# Antibody replacements at a helical site on Rmi1

A tyrosine on a helix, flanked by an aspartate and two lysines, marked this antibody's site on RecQ-mediated genome instability protein 1 (Rmi1) of Schizosaccharomyces pombe. Every structure and effect described here was predicted by computer, not measured.

Target sequence: MNQTTTLSTELTELGVRVQNRWLQSLLDYLAKKHSTGANTTPQLVMQYLVASDIRESTTSEGAAPYIVSEQHNVRIENTMLLQIVRVREIGISIVNQLEYLNDLEELKKLKGQKVIRLVHDESGDEEQNDDDGLTEAQDAVQKGSELKKMCRLILEDSNGQRFWGLERKPIKGIQLSTKLGTKLLVKNVLVRRGVLMLDPNNTTILGGSIEEWDKDYFPKRLIEELKGELSKTKA

Starting antibody Fv: VH: QITLKESGPTLVKPTQTLTLTCTFSGFSLSTMMVFVSWIRQPPGKALEWLASISYFDDTTNNPSLKSRLTVTKDTSKNQVVLTMTNMDPVDTATYYCAREYYGSAGYWAFDIWGQGTLVTVSS VL: DIQMTQSPSSLSTSVGDRVTITCRASQDIRNYLAWYQQKPGKAPKLLIYAASRLQSGVASRFSGSGSGTDFTFTISSLQPEDVATYFCQQYEVWPETFGQGTKLEIK

Computed backbone of the complex, before any changes:
Amino acid sequence: MNQTTTLSTELTELGVRVQNRWLQSLLDYLAKKHSTGANTTPQLVMQYLVASDIRESTTSEGAAPYIVSEQHNVRIENTMLLQIVRVREIGISIVNQLEYLNDLEELKKLKGQKVIRLVHDESGDEEQNDDDGLTEAQDAVQKGSELKKMCRLILEDSNGQRFWGLERKPIKGIQLSTKLGTKLLVKNVLVRRGVLMLDPNNTTILGGSIEEWDKDYFPKRLIEELKGELSKTKA
Amino acid sequence: QITLKESGPTLVKPTQTLTLTCTFSGFSLSTMMVFVSWIRQPPGKALEWLASISYFDDTTNNPSLKSRLTVTKDTSKNQVVLTMTNMDPVDTATYYCAREYYGSAGYWAFDIWGQGTLVTVSS
Amino acid sequence: DIQMTQSPSSLSTSVGDRVTITCRASQDIRNYLAWYQQKPGKAPKLLIYAASRLQSGVASRFSGSGSGTDFTFTISSLQPEDVATYFCQQYEVWPETFGQGTKLEIK
């Protein structure tokens, strides 16, 4: 049994079906550089795979088909490998999100310039509460936490088909700063009105990104995208 | 934005040892699984691959130069260093560092290069 | 070592013309071939990898084809900014080797 076949089988057991072309090219790459050819593990392949575009690295061949469009109250038993195309916070206004992102940029500049803006956390007050007068955006920046209530995702599979995903319960690692191209395994997901209903029980974050998508995205390009979406709502 | 920049001496005497440093910005050698290579170009001649270092610190040297070359990596400084012993006037060239990245499309090549530094070897 | 032989060594043509450059490997390199553009005083820029795949951000007028030992690089309609030296590189067999280059000029 050759190395490619063994690795493909092991990865399929993890829920990932690799294209033979992609895997062979990776093995050639690794073998040329000496360190890992005979020692290539499924774990090492997964490290490269989560950094890949799954349209190029994975396939749906041999997997049970699934249908999402126009489905309502249908449960997809299959494991779906998906990559995040976009993340949007939908439980907080775009204006407040823009305030948050701009404040993060300003905070980074202030840290580099040694500033007396000690209004922050040095008040010694661990009792952050809803009545301290801070907006959700200001509170998140002050606490050093992510601004989050409920995310909607654009997700993409091995065939380039795109799906809406709605975060029904908070999933750790899904927020505005989540890298574009992050890989998810989604299993036994409920579909409502063609939307994948995501929660921590049906979603596993594999990690990764797609460098070409994510470079210089958060927060600058996200700010520009949100400004564009805001101006469209005026029409 | 990802950039690479070579630094080091521009003039070396024959028999001296050359040390060049490649400094990376916009990505981290400690978290990105890339190969970093040194490549040179003598004036008016073809490019010549010299050596590579992997994410796992495995090194590979061009066999024609293997005993003269050492490549090391300092991930805390985000730098790769080339050391080349016993320099000779024929080693006069522009020296580049370059990244090989097994990118999202599943193929590789030298996708990002430094600006290069000319090293002249003369007495 | 695999020798890469490029032709022509130089080429002078007009804006809008189709440009064709060939590269031959001394042994089978499958599709592990890249094409680079290098302007005077500048570092090489990757245009084509895997013989025929266009690098991200590269204009669609550039293309590559071939496999095995014979490879072709094409500029479908030459632009003024395409004045440069172009060269191929094999990355199938270690050590990686480069063609001597083709100097492209506009008449």

That tyrosine was target Y29, and its neighbours were D28, K32 and K33. The site also included an acidic patch of target D53, E56, E211 and E212. Residues were numbered sequentially along each chain, not by an antibody scheme. Each design was compared with the baseline, the best design up to that point.

## Heavy-chain W108→V

Valine replaced heavy-chain W108, which lay against target D28 and Y29 from CDR-H3. Predicted binding was essentially unchanged, and tryptophan stayed. Valine made no lasting target contact, while heavy-chain E100 gained a salt bridge to target K32. The tryptophan's packing seemed dispensable, or was compensated elsewhere.

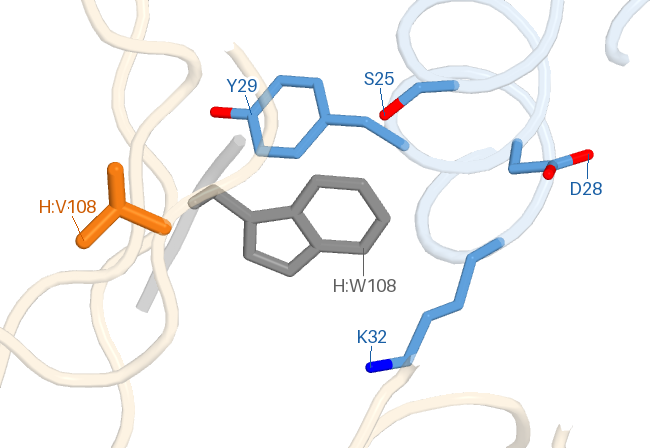
Heavy-chain W108→V, with the old side chain gray, the new one orange, and target S25, D28, Y29 and K32 blue. These views use one predicted model apiece and draw its polar contacts as dashes; some don't hold up in repeat predictions, and the text doesn't count them.

## Heavy-chain F35→L

Heavy-chain F35 in CDR-H1, which rested on target Y29 and K33, became leucine. The design came out far behind in the prediction and was dropped. The antibody could not be placed reliably, so no contacts were available to explain the loss.

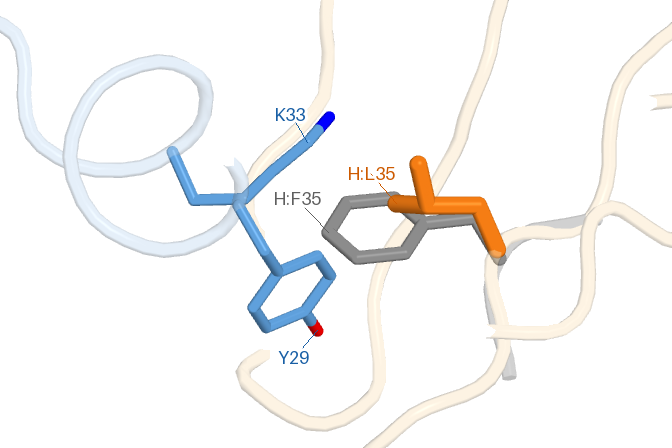
Heavy-chain F35→L near target Y29 and K33, with the old binder overlaid on the new pose.

## Heavy-chain W108→Y

Heavy-chain W108, still against target D28 and Y29, was next replaced by tyrosine. This was expected to help, and it became the baseline. Y108 formed a hydrogen bond to target E212, while neighbouring heavy-chain Y107 gained contact with target Y29 and a hydrogen bond to K32. A hydroxyl suited to the carboxylate, together with the resettled loop, probably offered what valine had not.

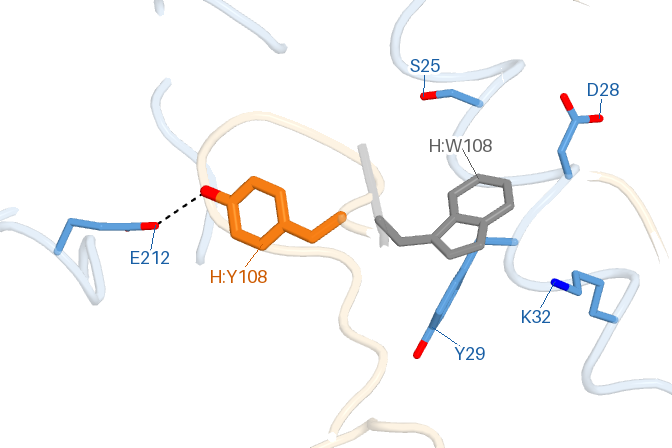
Heavy-chain W108→Y with target S25, D28, Y29, K32 and E212.

## Light-chain R53→H

Light-chain R53 in CDR-L2, the salt-bridge partner of target E56, was changed to histidine. Predicted binding was sharply reduced, so arginine was retained. No dependable arrangement of the complex emerged. Histidine, shorter and mostly uncharged, presumably could not maintain the ion pair.

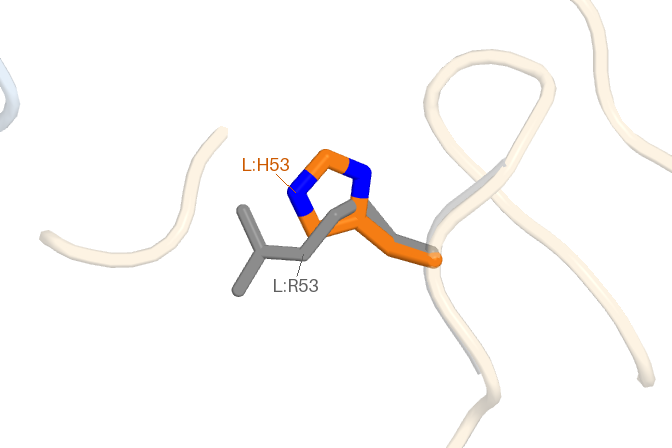
Light-chain R53→H, with the old binder overlaid on the new pose and no target residue near enough to draw.

## Heavy-chain M33→Y and D58→H

This design put tyrosine at heavy-chain M33 in CDR-H1 and histidine at heavy-chain D58 in CDR-H2. M33 had touched target L44, Q47 and Y48, with a backbone hydrogen bond to Y29, while D58 only grazed target K33 through T36. The pair was expected to hurt and was not kept.

Y33 lost target L44 but reached A51 and hydrogen-bonded to the Q47 backbone. H58 met target H34 and bonded to S35. Elsewhere, heavy-chain Y107 lost its bond to target K32. These contacts did not clearly explain the decline, and neither replacement could be blamed alone.

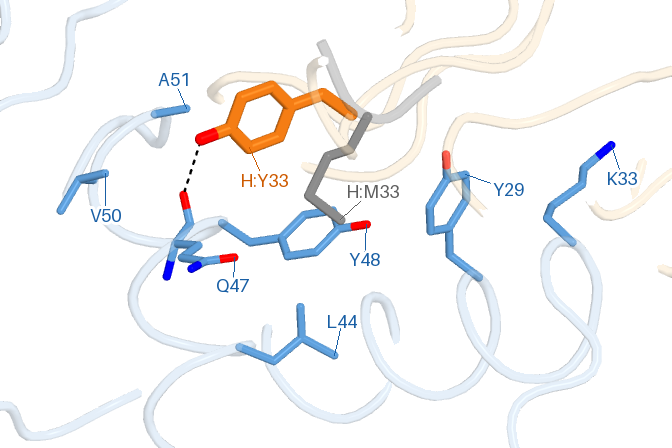
Heavy-chain M33→Y among target Y29, L44, Q47, Y48 and A51.

## Heavy-chain Y108→E

Glutamate replaced heavy-chain Y108, the hydrogen-bond partner of target E212. The replacement was predicted to destabilize the complex severely and was discarded. The antibody's position became uncertain. Repulsion from target E212 was a likely cause, since uncharged valine had been tolerated here without any steady contact.

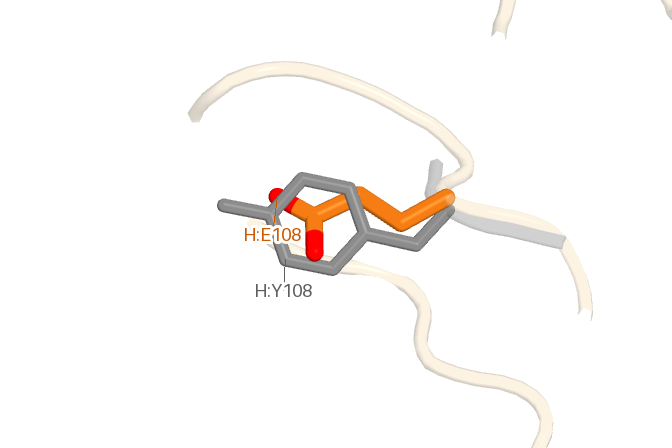
Heavy-chain Y108→E, with the old binder superimposed on the new pose and no target residue within drawing range.

## Heavy-chain F35→G and A105→Y

Heavy-chain F35, by then against target K32 and K33, became glycine, and heavy-chain A105 in CDR-H3, which scarcely reached target E56, became tyrosine. The design came out ahead in the prediction, and both replacements entered the baseline.

Y105 hydrogen-bonded to target D53 and lay against D53, E56 and E212. G35 had no persistent contact, but heavy-chain S54 gained a bond to the target K33 backbone, and heavy-chain F56 settled against target L30 and L44. Tyrosine may have filled unused space while glycine let CDR-H2 move closer, though their contributions were not separated. The phenylalanine was evidently dispensable in this combination, which left the leucine result unexplained.

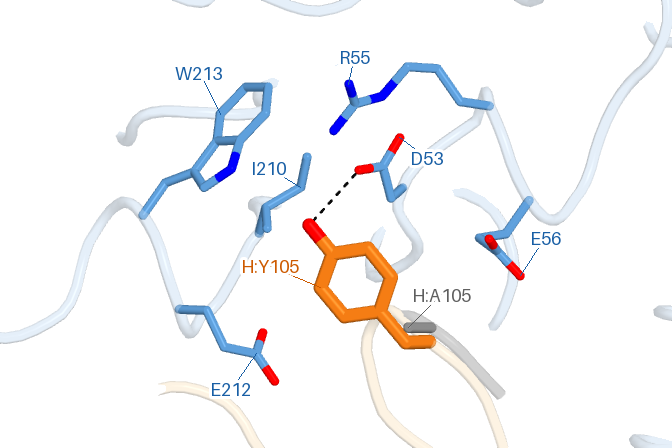
Heavy-chain A105→Y with target D53, R55, E56, I210, E212 and W213.

## Heavy-chain Y107→M

Methionine took the place of heavy-chain Y107, a CDR-H3 residue leaning on target Y29. This design was expected to be a weaker binder, and the baseline stood. M107 lost the Y29 contact and only brushed target S25, suggesting that a flexible chain was a poor substitute for a flat ring.

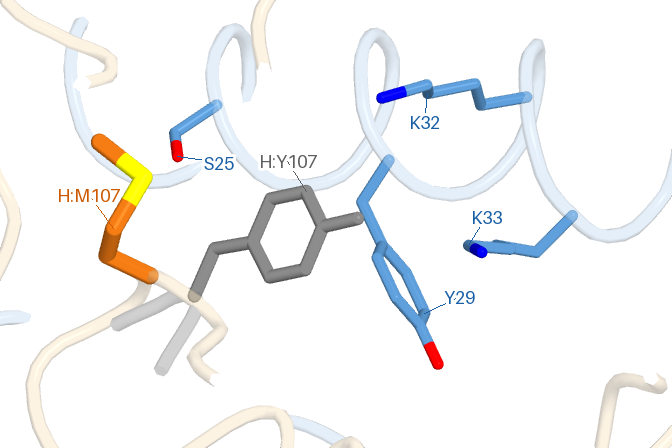
Heavy-chain Y107→M with target S25, Y29, K32 and K33.

## Heavy-chain Y107→I

The same heavy-chain Y107, beside target Y29, was then changed to isoleucine. Predicted binding was reduced, and the replacement was set aside. I107 still touched target Y29, but light-chain Y32 lost its hydrogen bond to target D28, and light-chain R30 came near the similarly charged target K32. Hydrophobic contact alone seemed insufficient, and the branched shape may have disturbed its surroundings.

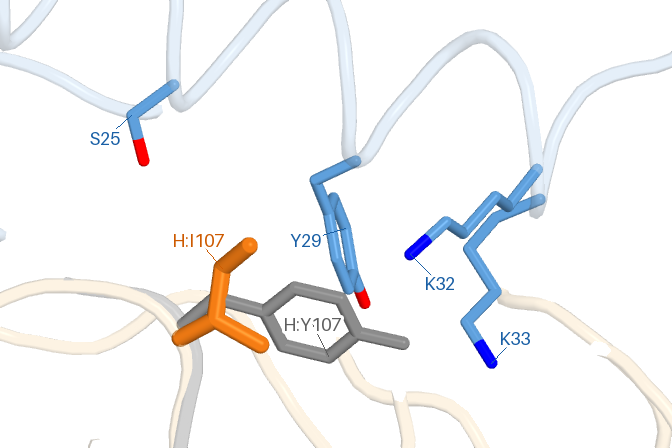
Heavy-chain Y107→I with target S25, Y29, K32 and K33.

## Heavy-chain Y102→M

Heavy-chain Y102 in CDR-H3 was replaced by methionine. Its ring had nestled among target W22, S25, L26, Y29 and Y48, with hydrogen bonds to S25 and the backbones of W22 and L26. The design came out behind in the prediction and was not carried forward.

M102 kept contact with target S25, L26 and Y29, but lost W22, Y48 and the hydrogen bonds, and the antibody shifted. The pocket probably favored a ring and a hydroxyl together.

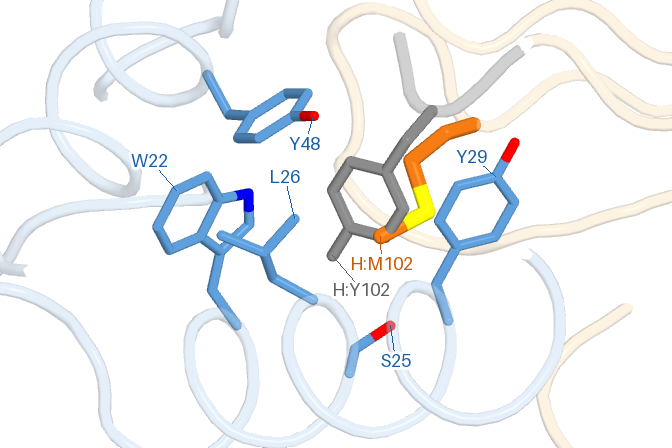
Heavy-chain Y102→M among target W22, S25, L26, Y29 and Y48.

## Heavy-chain Y107→W

Tryptophan replaced heavy-chain Y107 at its contact with target Y29. This was predicted to stabilize the complex and joined the baseline. W107 spread across target D28, Y29 and K32, and heavy-chain Y102 gained a further hydrogen bond to target W22. The broad indole likely covered this helix face better than tyrosine, consistent with the losses for both non-aromatic replacements.

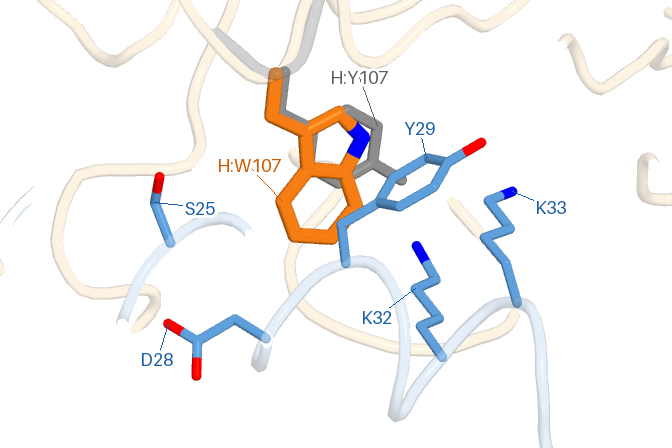
Heavy-chain Y107→W with target S25, D28, Y29, K32 and K33.

## Heavy-chain S104→F

Heavy-chain S104 in CDR-H3 became phenylalanine. The serine had touched target S52, paired backbones with D53, and hydrogen-bonded to E212 and the backbones of A51 and E211. The design was expected to be a much weaker binder, so serine stayed.

F104 kept the backbone pairing and pressed against target S52, D53, I210 and E212, but the other hydrogen bonds disappeared. Added bulk apparently could not repay the loss of a small hydroxyl in this polar niche.

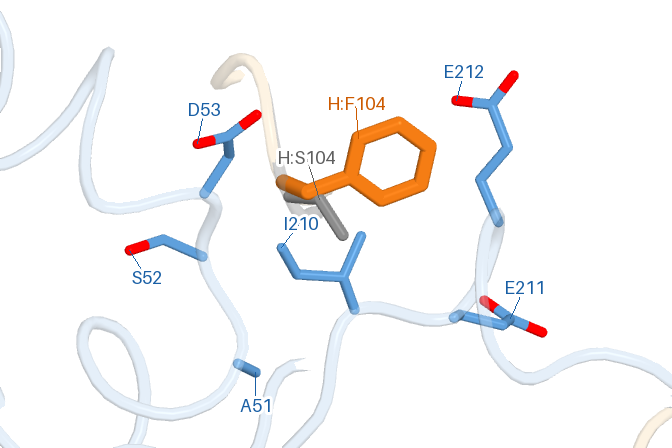
Heavy-chain S104→F with target A51, S52, D53, I210, E211 and E212.

## Heavy-chain E100→M

Methionine replaced heavy-chain E100 in CDR-H3, which lay against target K33 and formed a salt bridge with it. The replacement was expected to hurt greatly and was rejected. The modelled complex had no trustworthy pose, plausibly because the lysine had lost its countercharge.

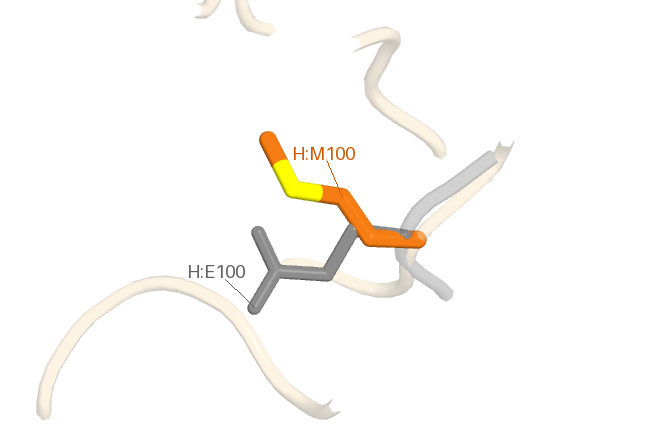
Heavy-chain E100→M, with the old binder overlaid on the new pose and no target residue close enough to show.

## Heavy-chain Y101→E and Y105→K

In CDR-H3, heavy-chain Y101 became glutamate and Y105 became lysine. Y101 had only skimmed target E211, whereas Y105 hydrogen-bonded to target D53 and W213 and rested on D53 and E212. Predicted binding was about unchanged, and the baseline was retained.

K105 formed a salt bridge with target D53 and touched E56, but sat near the positive R55. E101 likewise approached the negative target E211. Attraction may have offset repulsion and lost hydrogen bonds, although neither replacement was tried alone.

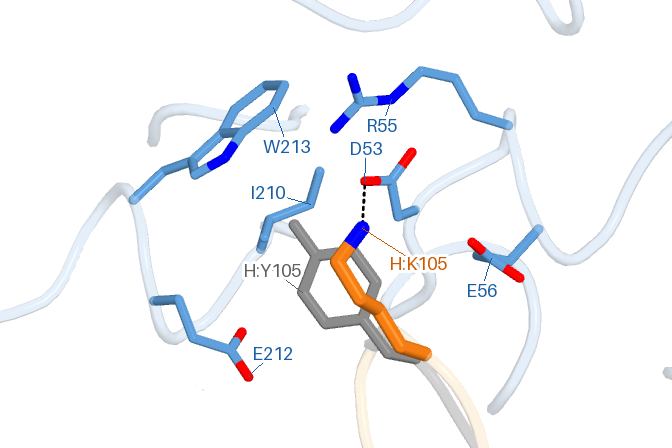
Heavy-chain Y105→K with target D53, R55, E56, I210, E212 and W213.

## Heavy-chain F35→G, A105→Y, Y107→W and W108→Y together

The best design overall carried these four replacements and an unaltered light chain. It came out far ahead of the start in the prediction, with a confidently modelled interface.

Final sequence: VH: QITLKESGPTLVKPTQTLTLTCTFSGFSLSTMMVGVSWIRQPPGKALEWLASISYFDDTTNNPSLKSRLTVTKDTSKNQVVLTMTNMDPVDTATYYCAREYYGSYGWYAFDIWGQGTLVTVSS VL: DIQMTQSPSSLSTSVGDRVTITCRASQDIRNYLAWYQQKPGKAPKLLIYAASRLQSGVASRFSGSGSGTDFTFTISSLQPEDVATYFCQQYEVWPETFGQGTKLEIK

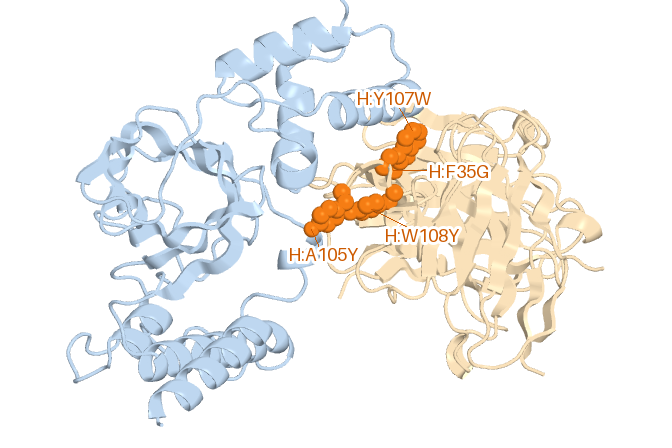
The whole final complex, with the target pale blue, the binder pale orange and the side chains that differ from the start as orange spheres.

The predictions favored an interface centred on heavy-chain CDR-H3. Around target Y29, they preferred tyrosine at heavy-chain 102 for packing and hydrogen bonds, and a broad aromatic at 107. Toward the acidic patch, they favored hydrogen-bond donors: a small serine at heavy-chain 104, tyrosine at 108, and tyrosine at 105 when paired with glycine at 35. They also favored keeping the salt bridges from heavy-chain E100 to target K33 and from light-chain R53 to target E56.

The replacements to avoid, on these predictions, were those that removed either charge, along with heavy-chain leucine at 35, methionine at 102, a bulky hydrophobe at 104, non-aromatic side chains at 107, an acid at 108, and the pairing of M33→Y with D58→H.